Editing a minibinder against the chaperone SecB

The target was the protein-export chaperone SecB from Alteromonadales.

Target sequence: MTTAPQKKIALSKIYTKDVSCESPKGVKILLAPLNKPTVVVNVGGKTERITETAWEVELSITVTLKSDDSPMFLVEIYQGGLFECHGLSNEELHRVLNTDCMEIIFPYARETIDSLAVKSGFPPVALQPVDFSAIYNQALSERELES

Starting binder sequence: EEDEEEEDDDDDEELIWNITIIKKGDNIRIILRFTFRKGGRERERIIVIDVNDDDELASILAAVEIQ

Here is the predicted structure of the unmutated complex.
Amino acid sequence: MTTAPQKKIALSKIYTKDVSCESPKGVKILLAPLNKPTVVVNVGGKTERITETAWEVELSITVTLKSDDSPMFLVEIYQGGLFECHGLSNEELHRVLNTDCMEIIFPYARETIDSLAVKSGFPPVALQPVDFSAIYNQALSERELES
Amino acid sequence: EEDEEEEDDDDDEELIWNITIIKKGDNIRIILRFTFRKGGRERERIIVIDVNDDDELASILAAVEIQ
Repeated sequence: MTTAPQKKIALSKIYTKDVSCESPKGVKILLAPLNKPTVVVNVGGKTERITETAWEVELSITVTLKSDDSPMFLVEIYQGGLFECHGLSNEELHRVLNTDCMEIIFPYARETIDSLAVKSGFPPVALQPVDFSAIYNQALSERELES
Repeated sequence: EEDEEEEDDDDDEELIWNITIIKKGDNIRIILRFTFRKGGRERERIIVIDVNDDDELASILAAVEIQ
């Protein structure tokens, strides 16, 4: 005898969709201090339904170090995760995919970025943890103001 | 002409989000971009925040310094 179905979220596959790393100036950037450096970090997220019960979560991260508006170092990753989700309302699913699922795959993307930075002769980027719940709550706030 | 049904139902609205953090010296600019997609329609919200002290935003967004 079984009770009502329980809510369930399971990571079934995790994978790098795309990755790139460039040091256009080569070794010269390692030899001298940069003049007025600019650091640009982009973090993005989106989700896509793959089957009736499976969604892909994609987290993108780009880190660019610039000097005099010229890129000195760039690393970019598109991190994927395939999640099986059951028993969730549409609202619950929307939140979980954009928060908990992003949190699950973020460390894999962070590790890849750090590894590539070190292999390029730079210190690890060491991204701080991202508060995906705060981002999501801000998105909901902006959606509410639209109506 | 008054029955506007379900047009503002956001239950299945897709979210695509992007956060860009630009750090130059002590100046930090944060660009929040939210794209809401439902059916064939898309709407976008862009918020730009200029911060001279990154302590106020650490609780909302992650910040990274590179040596």

Every structure and every effect on binding described here came from computation, and none was measured in an experiment.

The first mutant changed the binder's Asp12 to Glu, Ile19 to Val, Asp55 to Asn and Glu65 to Val. Ile19 had paired its backbone with target Val43 and rested on Ile135, Glu65 had grazed target Val125, and neither aspartate had a steady partner. The combination was predicted to be beneficial, and all four edits entered the running best. Val19 kept the old contacts, while Val65 settled against target Val41. Swapping a charge for a nonpolar group there may have helped, though no edit was tested alone.

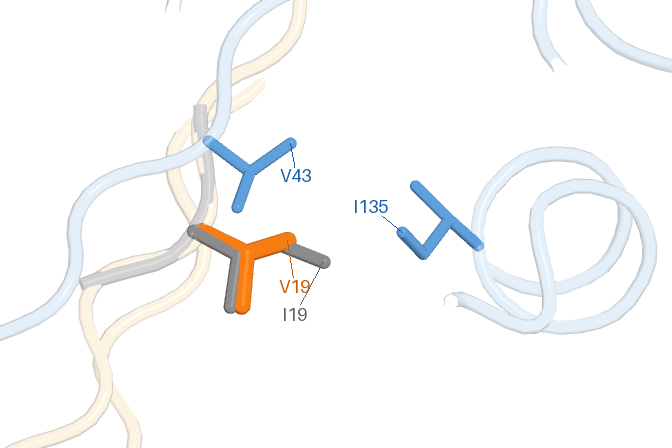
Ile19 to Val beside target Val43 and Ile135, with the old side chain gray, the new one orange and target residues blue. These views use one predicted model apiece and draw its polar contacts as dashes; the description keeps to bonds found in a majority of the models.

Next came Asp9 to Glu, Glu12 to Asp, Phe36 to Gly and Arg45 to Lys. The acidic residues had brushed target Asn90, Phe36 had covered target Ala139 and Arg143, and Arg45 had formed salt bridges with target Glu142 and Glu146. This mutant was predicted to be strongly deleterious. Gly36 hardly reached the target and Lys45 kept only Glu142, suggesting a loosened hold on that target helix.

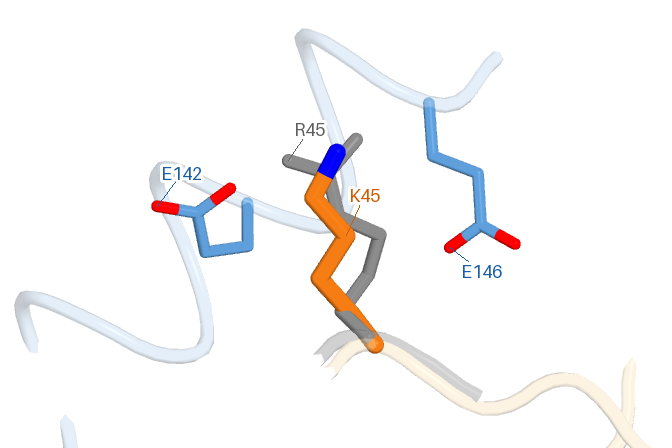
Arg45 to Lys, with target Glu142 and Glu146.

The third mutant combined Trp17 to Phe, Lys24 to Glu, Ile47 to Leu and Val64 to Ile. Trp17 had filled a site including target Val43, Leu59, Met102, Phe132 and Ile135. Lys24 had skimmed target Thr38, Ile47 had met target Glu142, and Val64 had touched target Leu127 and Val130. Predicted to be beneficial, this set became the running best. Phe17 gave up target Val43 and Leu59 but kept the rest, and Leu47 added target Gln138. A smaller ring apparently sufficed for this hydrophobic site.

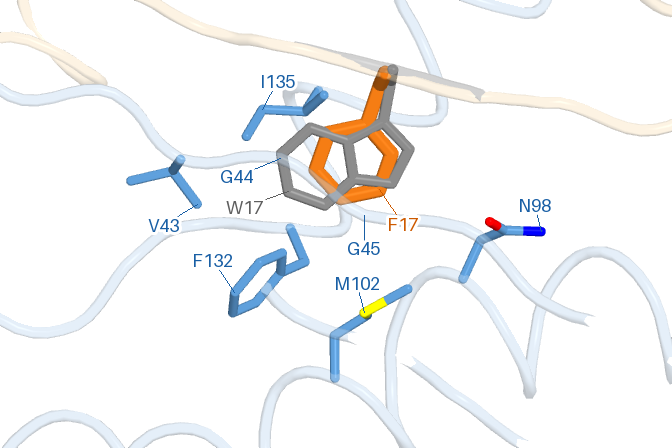
Trp17 to Phe, with target Met102, Phe132 and Ile135.

Glu13 to Ser, Leu15 to Lys, Arg43 to Tyr and Arg45 to Gln followed. On the target, Glu13 had contacted His94 and Arg143, Leu15 had lain against Tyr136 and Ala139, Arg43 had grazed Arg143, and Arg45 had met Glu142. The effect was predicted to be strongly deleterious. Ser13 and Lys15 shifted to target Glu48 and Lys46, perhaps because a charged lysine suited leucine's nonpolar patch poorly.

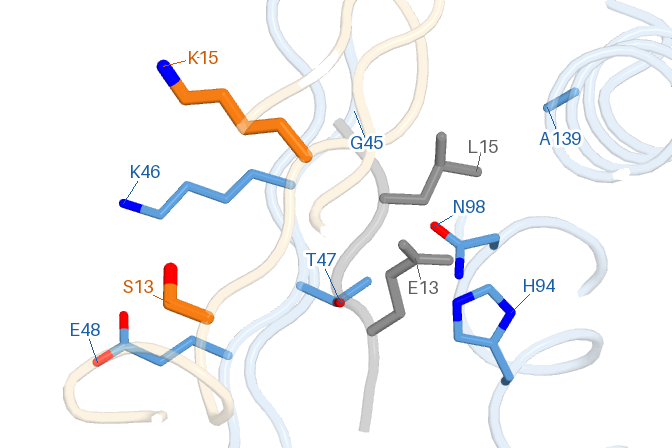
Leu15 to Lys and Glu13 to Ser, with target Lys46, Glu48, His94 and Ala139.

Another mutant changed Leu15 to Val, Glu24 to Trp, Arg45 to Ala and Val65 to Tyr. The old residues had lain, respectively, by target Tyr136, Thr38, Glu142 and Val41. These edits were also predicted to be strongly deleterious. Val15 traded target Tyr136 and Ala139 for His94, and Tyr65 left target Val41. Those hydrophobic losses probably outweighed Trp24's closer contact with Thr38.

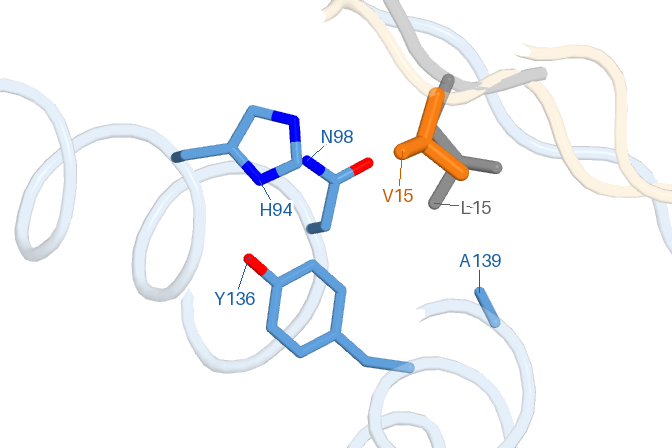
Leu15 to Val, with target His94, Tyr136 and Ala139.

The sixth mutant carried Leu15 to Phe, Ile16 to Glu, Phe17 to Val and Arg45 to Gln, at positions facing target Tyr136, Lys46, the Met102 site and Glu142, respectively. It was predicted to be deleterious. Phe15 added target His94 and Leu140, but Val17 retained only Ile135 and lost its backbone hydrogen bond to target Gly45. Valine was probably too small to replace the ring.

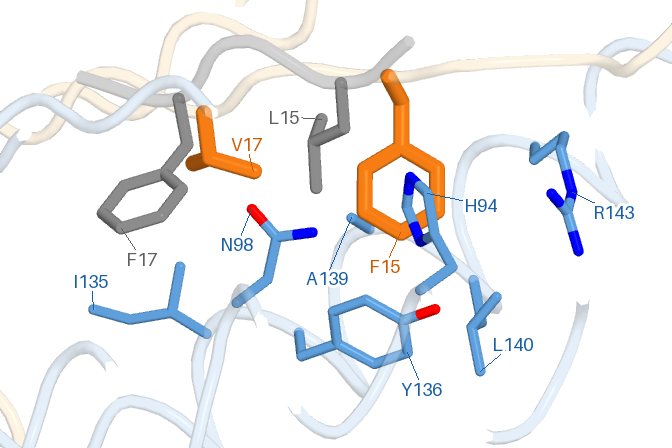
Phe17 to Val and Leu15 to Phe, with target His94, Ile135, Tyr136 and Leu140.

The next edits were Glu4 to Thr, Arg43 to Glu, Ile64 to Val and Gln67 to Asn. Only Ile64 had been firmly engaged, with target Leu127, Gln128 and Val130. The result was predicted to be neutral, so the running best stayed. Val64 preserved those contacts and the others had no steady partner, which likely explained the tolerance.

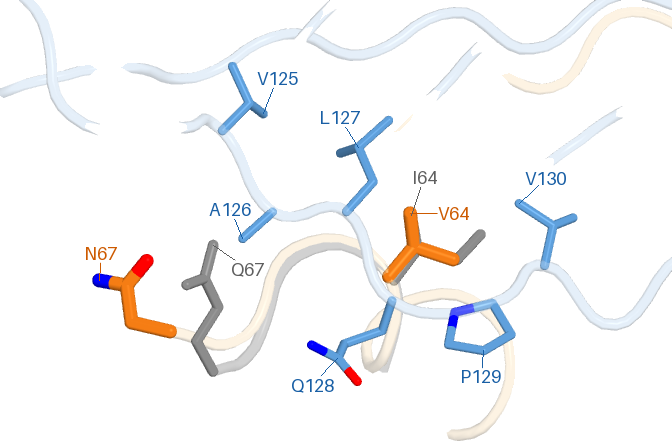
Ile64 to Val and Gln67 to Asn, with target Leu127, Gln128 and Val130.

Phe17 to Tyr, in the target's Met102 site, came with Lys23 to Glu, Phe36 to Leu and Leu57 to Trp. Lys23 had paired with target Val39, Phe36 had covered target Ala139 and Arg143, and Leu57 had touched target Ala134 and Gln138. Together they were predicted to be strongly deleterious. Tyr17, Leu36 and Trp57 lost target Met102, Ala139 and Ala134, respectively. Tyrosine's hydroxyl may have been unwelcome among nonpolar neighbors.

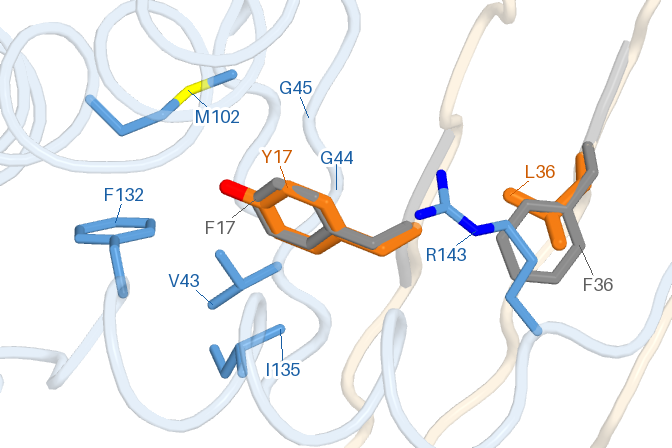
Phe17 to Tyr and Phe36 to Leu, with target Met102, Phe132 and Arg143.

The ninth mutant introduced Asn18 to Phe, Val19 to His, Lys23 to Leu and Ile60 to Asn. Asn18 had skimmed the target strand around Asn42, while the others had contacted target Ile135, Val39 and Asp131, respectively. A strongly deleterious effect was predicted. The strands stayed paired, but binder Leu57, Ile64 and Val65 each lost a contact. A bulkier, more polar His19 might have displaced the binder's helix.

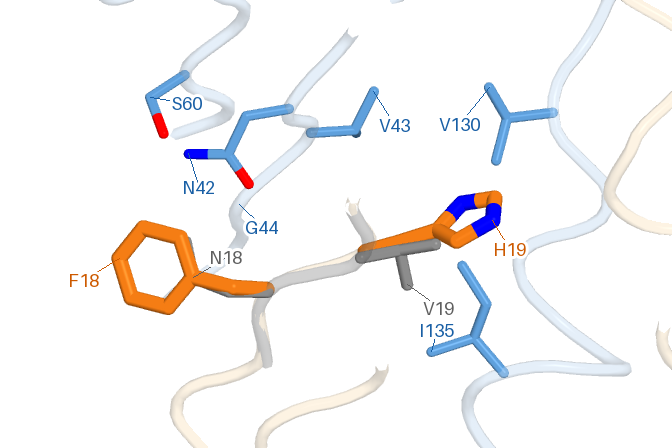
Val19 to His and Asn18 to Phe, with target Val43, Gly44 and Ile135.

Then came Glu13 to Asp, Phe17 to Ile, Glu24 to Ala and Ala63 to Ser. Glu13 had made a backbone hydrogen bond to target His94 and Phe17 had reached target Met102 and Phe132, while the other two were peripheral. This set was predicted to be deleterious. Asp13 lost the hydrogen bond and Ile17 missed both hydrophobic partners, presumably leaving the site underfilled.

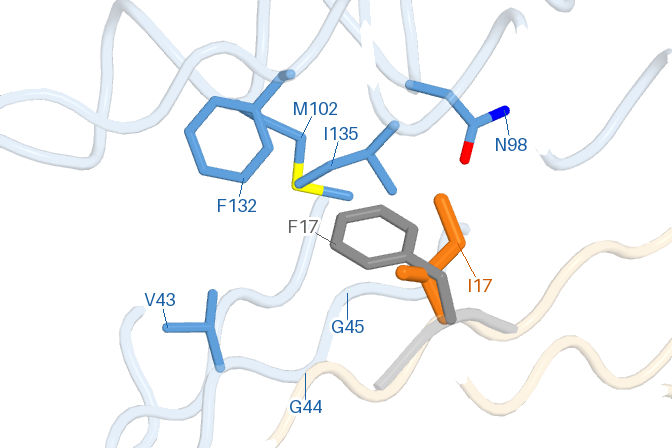
Phe17 to Ile, with target Gly45, Met102, Phe132 and Ile135.

Glu13 to Tyr, Phe17 to Trp, Ile21 to Met and Leu47 to Lys altered residues that had contacted target His94, Met102, Val41 and Gln138, respectively. The mutant was predicted to be deleterious. Trp17 regained target Val43 and Leu59, but Lys47 drew away from target Gln138 and Glu142, and binder Ile64 left target Leu127. These losses may have mattered more than ring size.

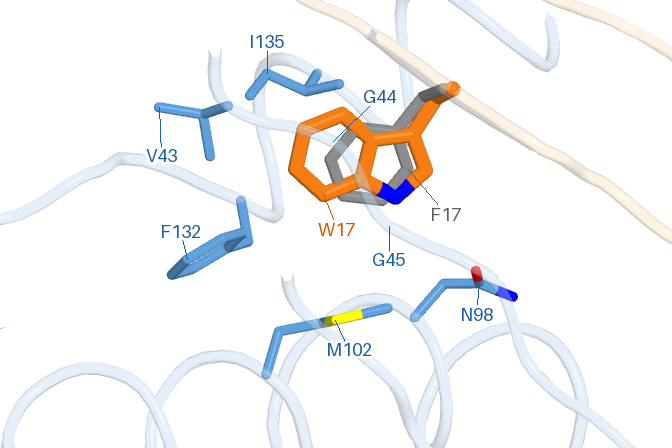
Phe17 to Trp, with target Val43, Met102 and Phe132.

The twelfth mutant changed Glu12 to Ser, Lys23 to Tyr, Glu24 to Asp and Leu61 to Val. Glu12 had formed a salt bridge with target Arg49, Lys23 and Glu24 had lain by target Val39 and Thr38, and Leu61 had pressed against target Ile135. The edits were predicted to be deleterious. Tyr23 leaned on Val39 and Asp24 hydrogen-bonded to Thr38, but this apparently could not offset the lost salt bridge and Val61's poorer reach to Ile135.

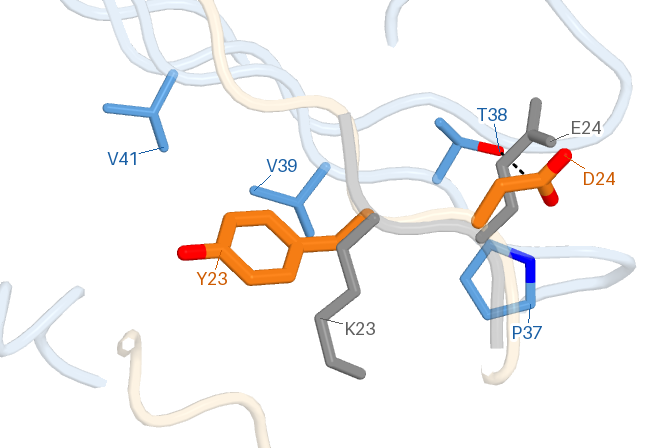
Lys23 to Tyr and Glu24 to Asp, with target Thr38 and Val39.

Phe34 to Trp was combined with Leu47 to Val, Ala63 to Leu and Val65 to Leu. Phe34 and Leu47 had shared target Gln138 and Glu142, Ala63 had brushed target Gln128, and Val65 had touched target Val41. Here too the effect was predicted to be deleterious. Trp34 hydrogen-bonded to the backbone of target Ile135, but Val47 scarcely reached Glu142 and Leu65 left Val41, suggesting a looser fit overall.

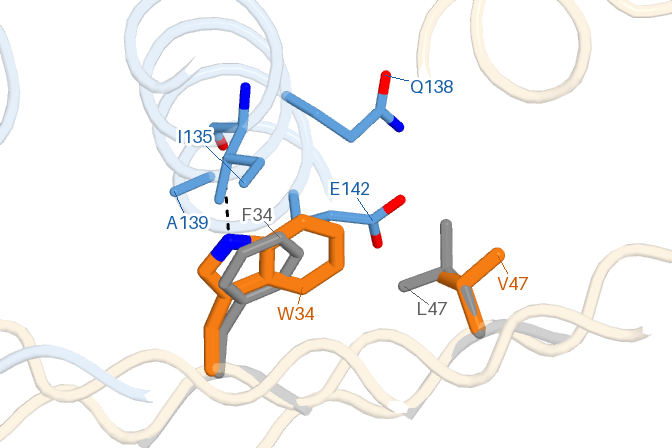
Phe34 to Trp and Leu47 to Val, with target Ile135, Gln138 and Glu142.

The following mutant carried Glu13 to Asp, Ile22 to Tyr, Phe36 to Arg and Leu47 to Phe. The old residues had met target His94, Val40, Ala139 and Glu142, respectively. It was predicted to be deleterious. Arg36 moved to target Leu140 and Phe47 to target Leu145, while binder Phe34 and Arg45 lost Glu142. The binder's sheet seemed to sit less well on the target helix, despite new hydrogen bonds.

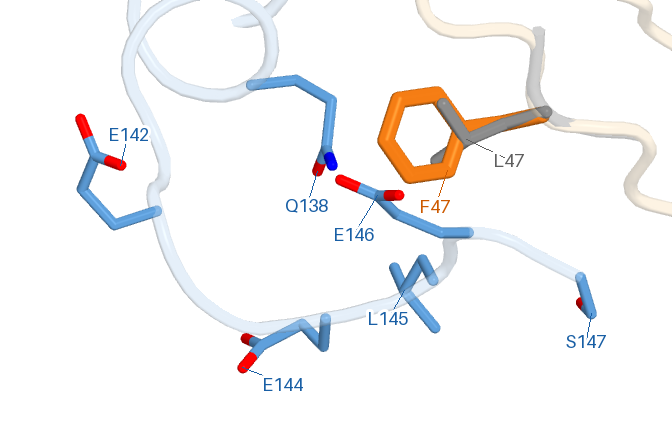
Leu47 to Phe, with target Gln138, Glu142 and Leu145.

Phe17 to Leu, Val19 to Gln, Arg43 to Ser and Ile60 to Met came next. Phe17 and Val19 had shared target Ile135, Arg43 had grazed target Arg143, and Ile60 had touched target Asp131. The combination was predicted to be strongly deleterious. Leu17 lost target Met102 and Phe132, and Gln19 put a polar amide near Ile135. Both probably disturbed the interface's hydrophobic center.

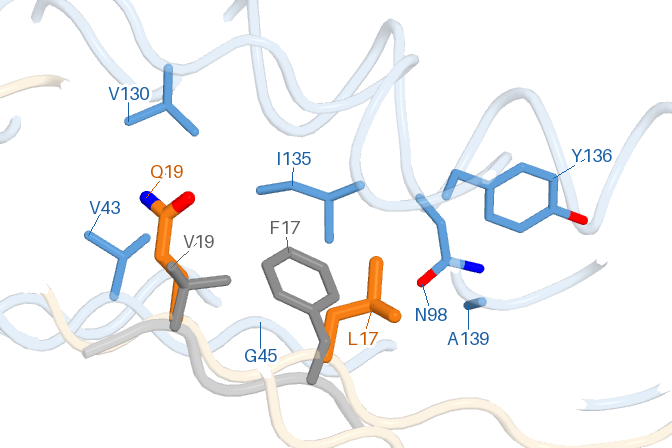
Phe17 to Leu and Val19 to Gln, with target Val43, Gly45 and Ile135.

The sixteenth mutant joined Phe17 to Tyr, Ile21 to Phe, Phe34 to Leu and Ile66 to Leu. Phe17 had occupied the target's Met102 site, Ile21 had paired with target Val41, Phe34 had spanned target Ile135 to Glu142, and Ile66 had skimmed target Gln128. It was predicted to be strongly deleterious. Leu34 lost target Ile135 and Gln138, and binder Ile64 lost target Leu127 and Gln128, both plausible costs. Tyr17 kept all of phenylalanine's partners, so contacts did not reveal any penalty from its hydroxyl.

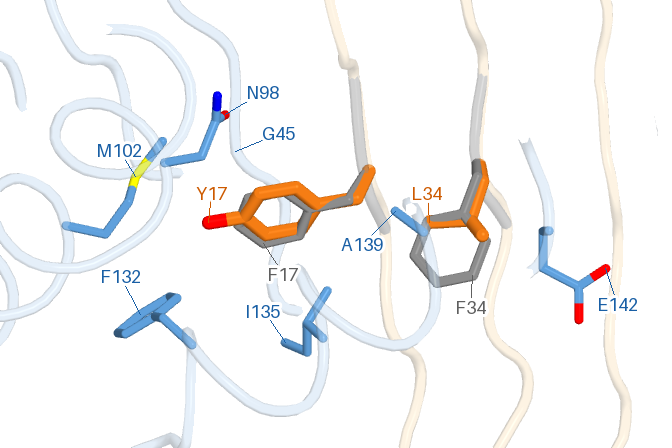
Phe17 to Tyr and Phe34 to Leu, with target Met102, Ile135 and Glu142.

Glu13 to His, Phe17 to Ile, Phe36 to Val and Arg45 to Trp replaced residues touching target His94, Met102, Ala139 and Glu142, respectively. This mutant was predicted to be strongly deleterious. Ile17 slid toward target Tyr136 and Ala139 and lost its bond to target Gly45, while Val36 only brushed target Arg143. Removing both rings likely cost too much nonpolar contact.

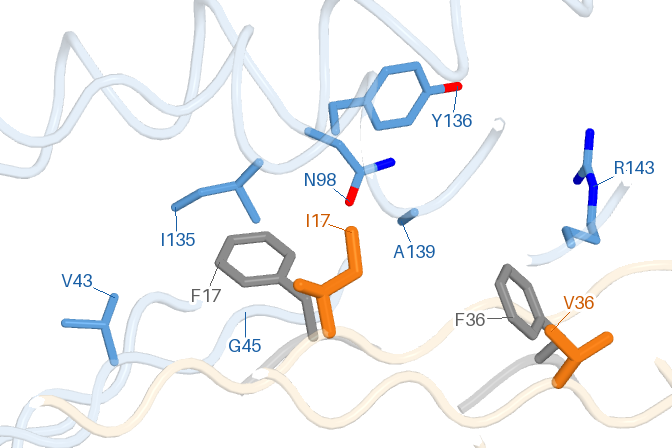
Phe17 to Ile and Phe36 to Val, with target Ile135, Tyr136, Ala139 and Arg143.

The best design overall was therefore the third mutant, which had a confidently modelled interface and was predicted to bind better than the start. It carried Asp12 to Glu, Trp17 to Phe, Ile19 to Val, Lys24 to Glu, Ile47 to Leu, Asp55 to Asn, Val64 to Ile and Glu65 to Val.

Final binder sequence: EEDEEEEDDDDEEELIFNVTIIKEGDNIRIILRFTFRKGGRERERILVIDVNDDNELASILAAIVIQ

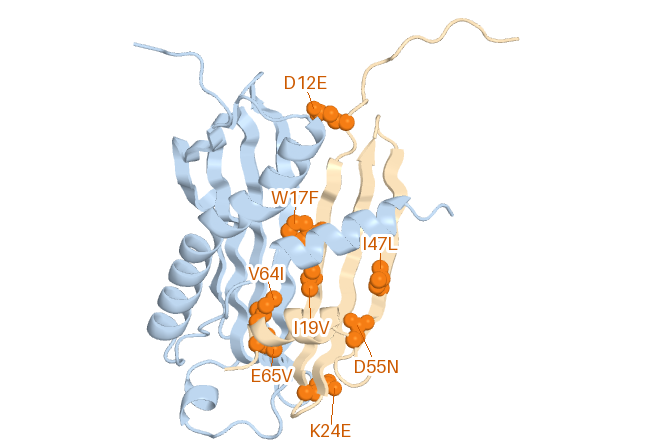
The final complex, with the target pale blue, the binder pale orange and side chains that differ from the start as orange spheres.

The predictions favored a binder whose residues 17, 19, 21 and 23 paired their backbones with target Gly45, Val43, Val41 and Val39. Side-chain preferences remained inferences, because edits always came in groups. The favored binder had Phe17 against target Met102, Phe132 and Ile135, beside a small nonpolar residue at 19. Its Leu15, Phe34, Phe36, Arg45 and Leu47 covered the target helix from Ile135 to Arg143. Its own helix supplied aliphatic groups: leucine at 57 and 61, isoleucine or valine at 64, and valine at 65. The predictions disfavored mutants with aliphatic residues or tyrosine at binder position 17, larger polar residues at 19, lysine or valine at 15, bulkier residues at 65, or no ring at 34 or 36.